Designing a minibinder against a bacterial DUF503 protein

The binder covers a patch of β-strands and neighbouring loops on a bacterial DUF503 domain-containing protein, where exposed leucine and isoleucine side chains lie among polar and often acidic residues.

Target sequence: MLVGTLRVELLITDAFSLKEKRFILKSIKDKLRHRYNCSIAEIDYQDKWQHSVLGVALVSNDRRFIDAVIQKVLRTILEDHRIEVIDQLIEIF

Starting minibinder, 67 residues: SSEEEERRFDSIMEGARRVEELARRMGLPVSRREAQRLAVRAVQRSGRSGDELTDEDIARVILEAAQ

Predicted complex (target, then binder):
């Protein structure tokens, strides 16, 4: 059993309140869950308007599948004009 | 660490304030949102922290955005 994880640190350029942040992050999380078989959550800075860390995880017996899904997830996040990715960490266990 | 990560975030926000100021002085004002985007881009391209960005680093990303 392999577990793939992605930790992505975000600057949410379009957020001016926690309400706006939550709306933007919900939109991103819903899109990713719809497109990919992964678990996703905000794992840090829940009380900050423009700072966030999203955690993504999936399980598989196929490392190449994990890599492919993580890269697609990351690309989807990078294409969102409401946020900037300021750091990323990919790990497969 | 959480503290180191917060310091890095704060340095990017400092860089964004400098982008806003320099863009205004150049006659190419940008919104807060765009200044933050440009600060991240400048950090990524230069390899410098946000608070160590040079005026050249900042001017380059402002001019590219104006094209």
């Amino acid at each position: 059993m392999l577990v793939g994880t992605l930790r992505v640190e975000l600057l949410i350029t379009d957020a001016f309140s926690l309400k706006e942040k939550r709306f933007i992050l919900k939109s991103i999380k819903d899109k990713l869950r719809h497109r990919y078989n992964c678990s996703i959550a905000e794992i840090d800075y829940q009380d900050k308007w423009q700072h966030s860390v999203l955690g993504v995880a999936l399980v598989s017996n196929d490392r190449r599948f994990i890599d492919a899904v993580i890269q697609k997830v990351l690309r989807t996040i990078l294409e969102d004009h409401r946020i900037e990715v300021i750091d990323q960490l990919i790990e497969i266990f | 660490s959480s503290e180191e990560e917060e310091r890095r975030f704060d340095s990017i926000m400092e860089g964004a304030r400098r982008v806003e100021e320099l863009a205004r002085r150049m006659g190419l004002p940008v919104s807060r949102r765009e200044a933050q985007r440009l600060a991240v881009r400048a950090v990524q391209r230069s390899g410098r922290s946000g608070d160590e960005l040079t005026d050249e680093d900042i001017a380059r990303v402002i001019l590219e955005a104006a094209q």

The binder's first helix lies across target Y45, E9, L11 and I86, while its second reaches target D14, Q50 and E84. Each trial mutates the parent sequence, meaning the best design so far, and is compared with it. All structures and outcomes here are predictions from a model, and none has been checked by experiment.

1. I58L changes an isoleucine in binder helix 3 that has no stable contact with the target. The mutation is predicted to be harmless, ranking about level, and the parent sequence is retained. Leucine makes no stable contact either, which probably explains the indifference.

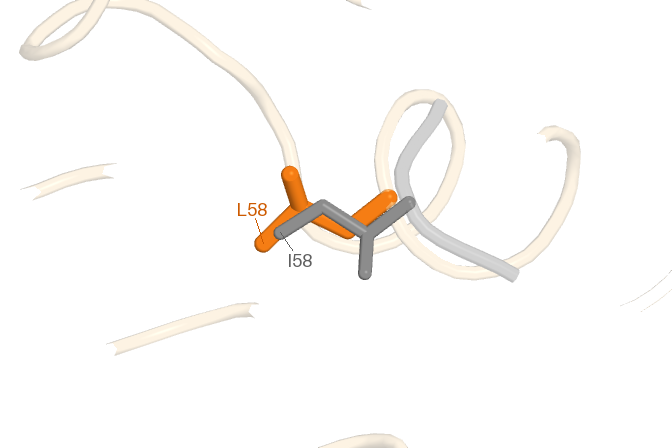
Close-up of I58L, with the old side chain gray and the new one orange; target residues, blue in close-ups, are too distant to appear. In every panel, a dashed line is a polar contact in that particular model; some don't hold up in repeat predictions, and the text doesn't count them.

2. S2F/E5W/R37Y introduces three aromatic residues. Binder S2 grazes target Y45, and binder R37 pairs with target E84. Binder E5 forms a salt bridge with target R7 and a hydrogen bond with target Y45, but sits near the target's acidic E9 and D44. The variant ranks far worse. It has no reliable modelled placement, so added bulk and lost charge pairs are only possible causes.

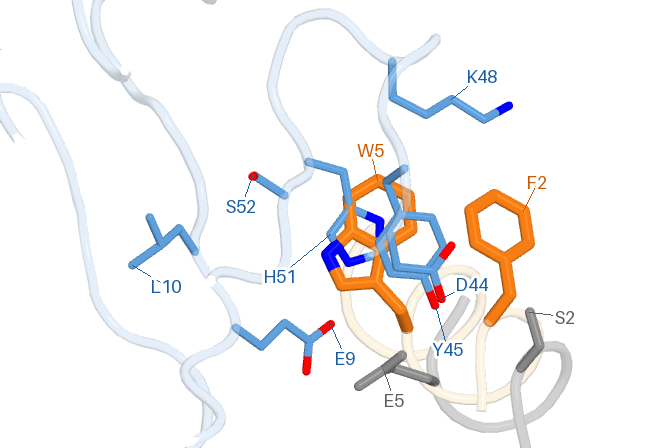
E5W and S2F, overlaid on the parent's pose, with target E9, D44, Y45 and H51.

3. R8M/R33E replaces two arginines. Binder R8 forms salt bridges with target E9 and D87, while binder R33 pairs with target D14 and hydrogen-bonds to the backbone of target H81. Computed binding goes down sharply, and no dependable arrangement emerges. Removing positive charge opposite these acids, and adding negative charge, is a plausible cause, although the mutations cannot be separated here.

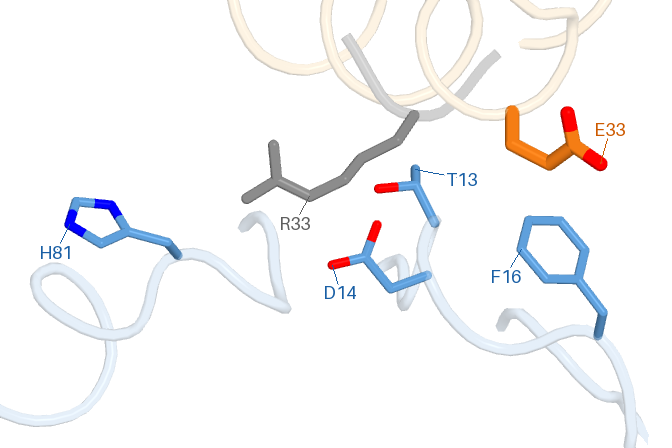
R33E beside target T13, D14, F16 and H81.

4. S2Y/V40R alters binder S2, at the fringe of target Y45, and binder V40, which rests against target E84 and I86. The pair is predicted to be very harmful. The binder's position becomes uncertain; arginine may be too large for the valine's space, but the tyrosine could also be responsible.

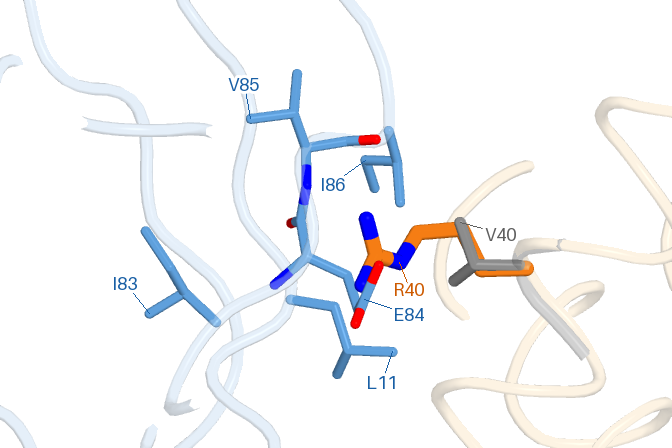
V40R, overlaid on the parent's pose, with target L11, E84 and I86.

5. G15A/R37K/R45Q changes binder R37, the partner of target E84, and two binder residues without lasting target contacts. Computed binding goes up, and this variant becomes the parent sequence. Binder K37 keeps the salt bridge, touches target T13 and hydrogen-bonds to the backbone of target H81. Elsewhere, binder R32 and Q44 lose hydrogen bonds to the target backbone, and binder E5 comes near target D87. Lysine may fit this site more closely, and alanine may steady helix 1 better than glycine, but no mutation can be credited alone.

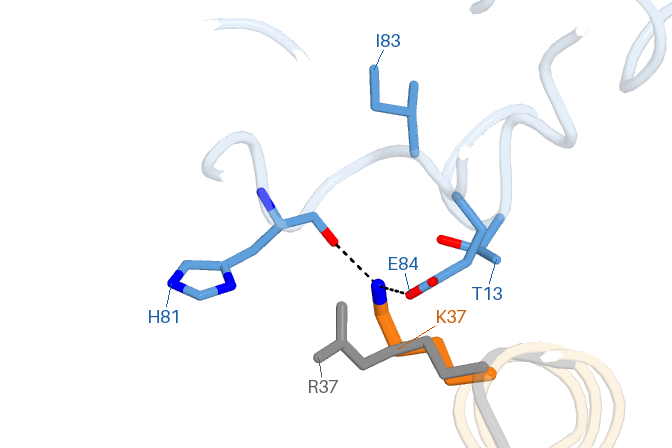
R37K with target T13, H81, I83 and E84.

6. E5S/I58L combines the helix 3 substitution with a change at binder E5, which engages target R7 and Y45 while lying close to target E9, D44 and D87. The variant ranks better, and both mutations are carried forward. Binder S5 hydrogen-bonds to target R7 and E9 and still touches target Y45, which gains a backbone hydrogen bond with binder S2. Binder R8 takes over from V40 in touching target I86, though it also nears the like-charged target R7. Relief of repulsion between acids is the likeliest explanation, since binder L58 has no stable contact and was neutral in an earlier background.

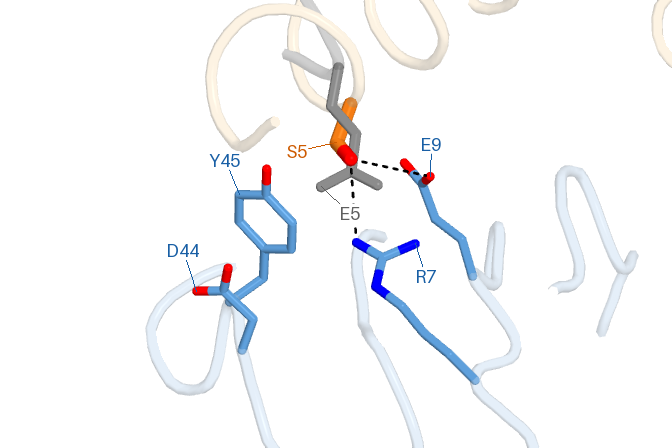
E5S among target R7, E9, D44 and Y45.

7. E34T replaces a glutamate in binder helix 2 that has no persistent target contact. The mutation is predicted to be helpful and joins the parent sequence. Threonine gains no partner, so the contacts do not explain the result. One possibility is that a less negative binder suits this acidic patch.

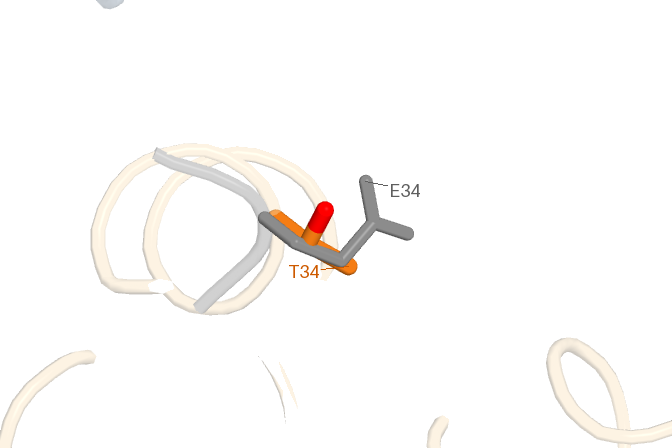
E34T, with no target residue near enough to be drawn.

8. R8L/Q36L puts leucine at two polar positions. Binder R8 pairs with target E9 and D87, while binder Q36 lies against target L11 and hydrogen-bonds to target Q50. Computed binding goes down steeply. Binder L8 touches target I86 and D87, and binder L36 touches target L11 and T13, but the salt bridges and hydrogen bond disappear, and binder M13 leaves target L11. Nonpolar contact apparently cannot replace the polar links at one or both sites.

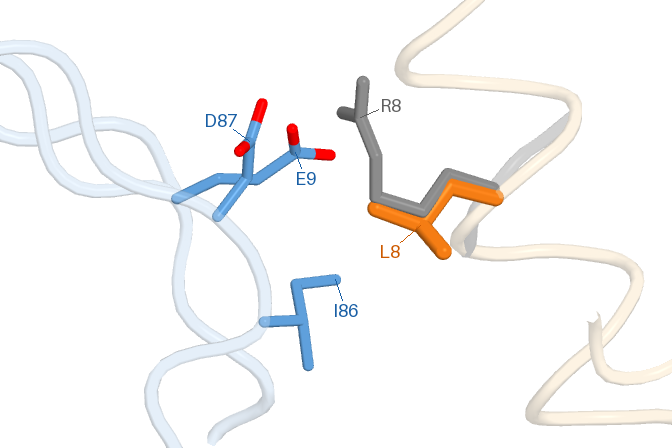
R8L with target E9, I86 and D87.

9. E6M/F9I changes binder E6, which leans on target Y45, and binder F9, whose ring sits among target L11, Q50, H51 and I86. This variant ranks much worse, with no trustworthy model of the complex. A shorter, branched isoleucine probably cannot fill the ring's place, although methionine may contribute to the loss.

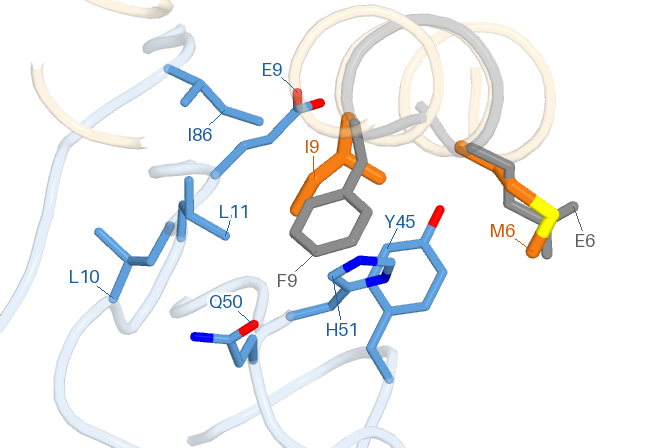
F9I and E6M with target L11, Y45, Q50, H51 and I86.

10. F9Y/Q36Y places tyrosine at two binder positions that both contact target L11 and Q50. The combination is predicted to be strongly harmful. No clear binding geometry is found. An added hydroxyl at position 9 or a bulky ring at position 36 might crowd the surface they share.

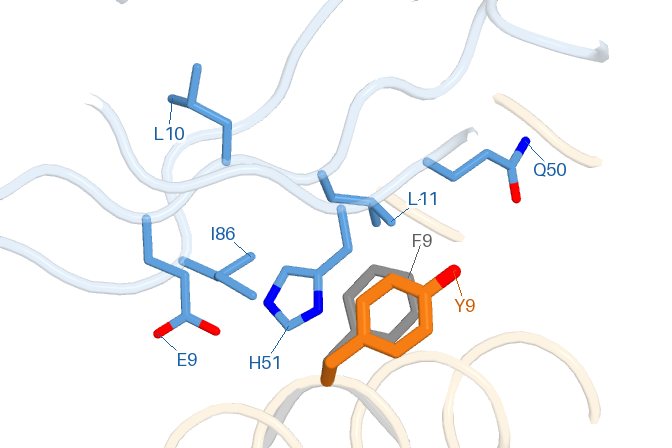
F9Y with target L11, Q50, H51 and I86.

11. Q36N shortens by one methylene the binder side chain that touches target L11 and hydrogen-bonds to target Q50. Computed binding goes far down. Binder N36 still meets target L11 but loses the hydrogen bond. Binder S5 also loses its bond to target R7, and binder V40 replaces R8 against target I86. Because the amide is preserved, the result suggests that glutamine's reach matters, which could also contribute to trials 8 and 10.

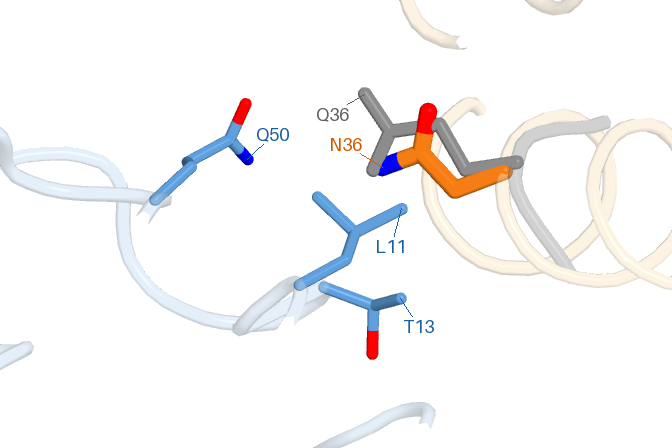
Q36N beside target L11, T13 and Q50.

12. E6R/Q36A reverses the charge of binder E6, next to target Y45, and trims binder Q36, the partner of target Q50. The design ranks far below the parent sequence and cannot be placed with confidence. Alanine's lack of an amide fits the preceding result, though an effect of the arginine cannot be excluded.

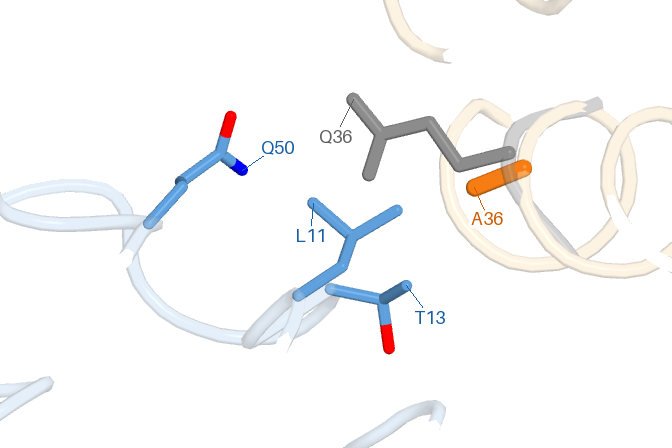
Q36A beside target L11, T13 and Q50.

13. R8L/K37R removes the binder arginine paired with target E9 and D87, and restores arginine where binder K37 contacts target T13, H81 and E84. Together the mutations are predicted to be very harmful. Binder L8 touches target I86 and D87 without salt bridges, and binder R37 retains only target E84. Either loss could matter.

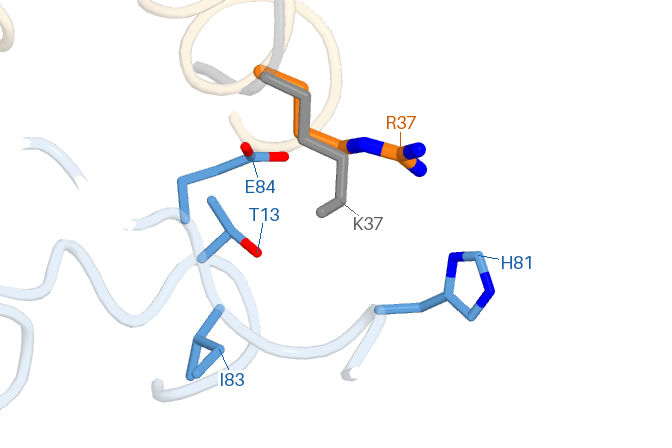
K37R with target T13, H81, I83 and E84.

14. R8L now stands alone, replacing the binder arginine that lies on target I86 and bridges target E9 and D87. Computed binding goes down by a wide margin. Leucine preserves contact with target I86 and D87, so the missing charge pairing is the likely cause. This mutation could by itself account for trials 8 and 13, leaving the cost of its companions there unknown.

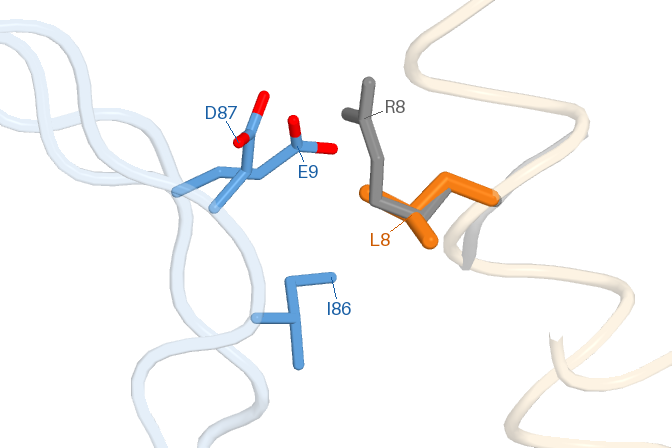
R8L beside target E9, I86 and D87.

15. F9H/R33N changes the binder ring seated among target L11, Q50, H51 and I86, and the binder arginine linked to target D14 and H81. The variant ranks far worse. Binder H9 touches only target H51, while binder N33 meets target T13 and hydrogen-bonds to target D14. Binder K37 switches its salt bridge from target E84 to D14. Reduced hydrophobic contact and lost positive charge may both contribute.

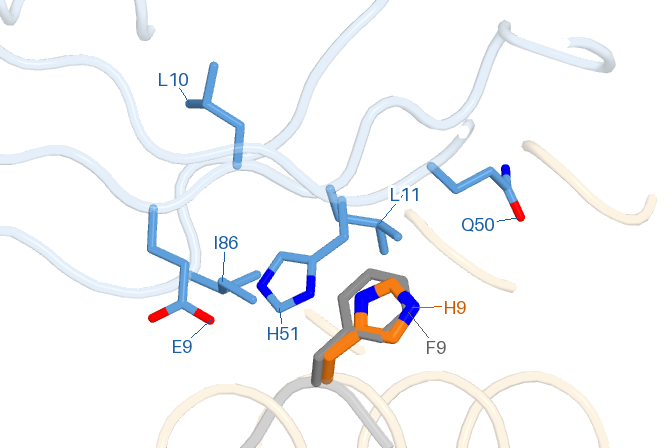
F9H with target L11, Q50, H51 and I86.

16. R8Y/Q36S replaces binder R8, paired with target E9 and D87, and binder Q36, bonded to target Q50. Computed binding goes down heavily, and the binder's orientation is unresolved. Tyrosine lacks the charge and serine the reach that the single mutations suggest these positions need.

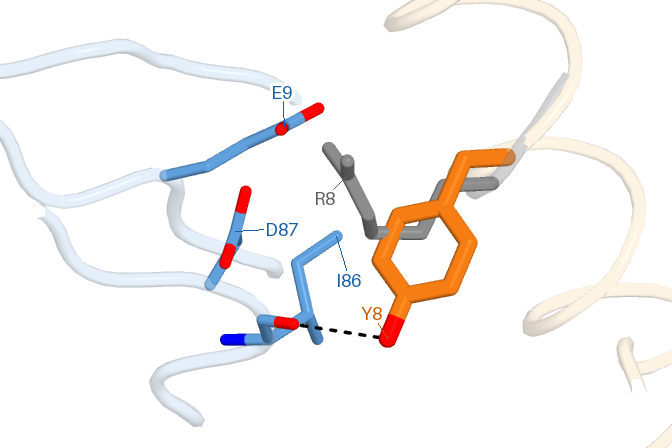
R8Y with target E9, I86 and D87.

The best design is the one from trial 7. It carries E5S/G15A/E34T/R37K/R45Q/I58L, ranks far better than the start, and has a confidently predicted interface.

Final sequence: SSEESERRFDSIMEAARRVEELARRMGLPVSRRTAQKLAVRAVQQSGRSGDELTDEDLARVILEAAQ

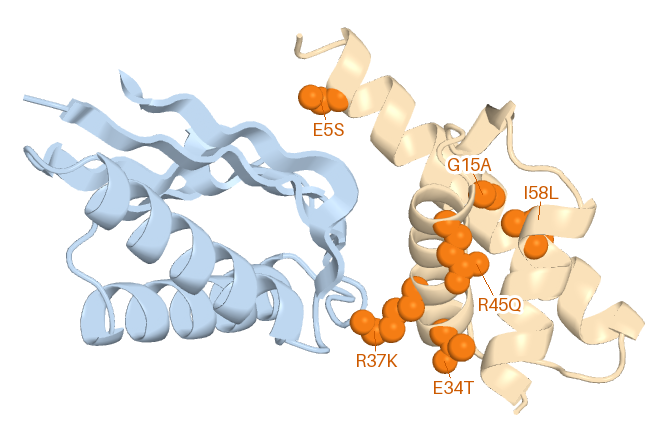
The final complex, with the target pale blue, the binder pale orange and side chains that differ from the start as orange spheres.

The predictions favor a binder that covers target L11 and I86 with nonpolar side chains and meets the surrounding acids with positive charge. The firmest evidence is for arginine at binder position 8, pairing with target E9 and D87, and glutamine at binder position 36, long enough to reach target Q50. Combined mutations also support phenylalanine at binder position 9, arginine at 33 opposite target D14, lysine at 37 between target H81 and E84, and a small, neutral serine at 5. Binder I12 and M13 complete the modelled hydrophobic contact but are never varied.

The predictions disfavor removing the charge at binder position 8 or shortening the side chain at 36. With less certainty, they argue against replacing binder F9, placing acids opposite the target's acids, and adding bulk at binder positions 2, 5 and 40.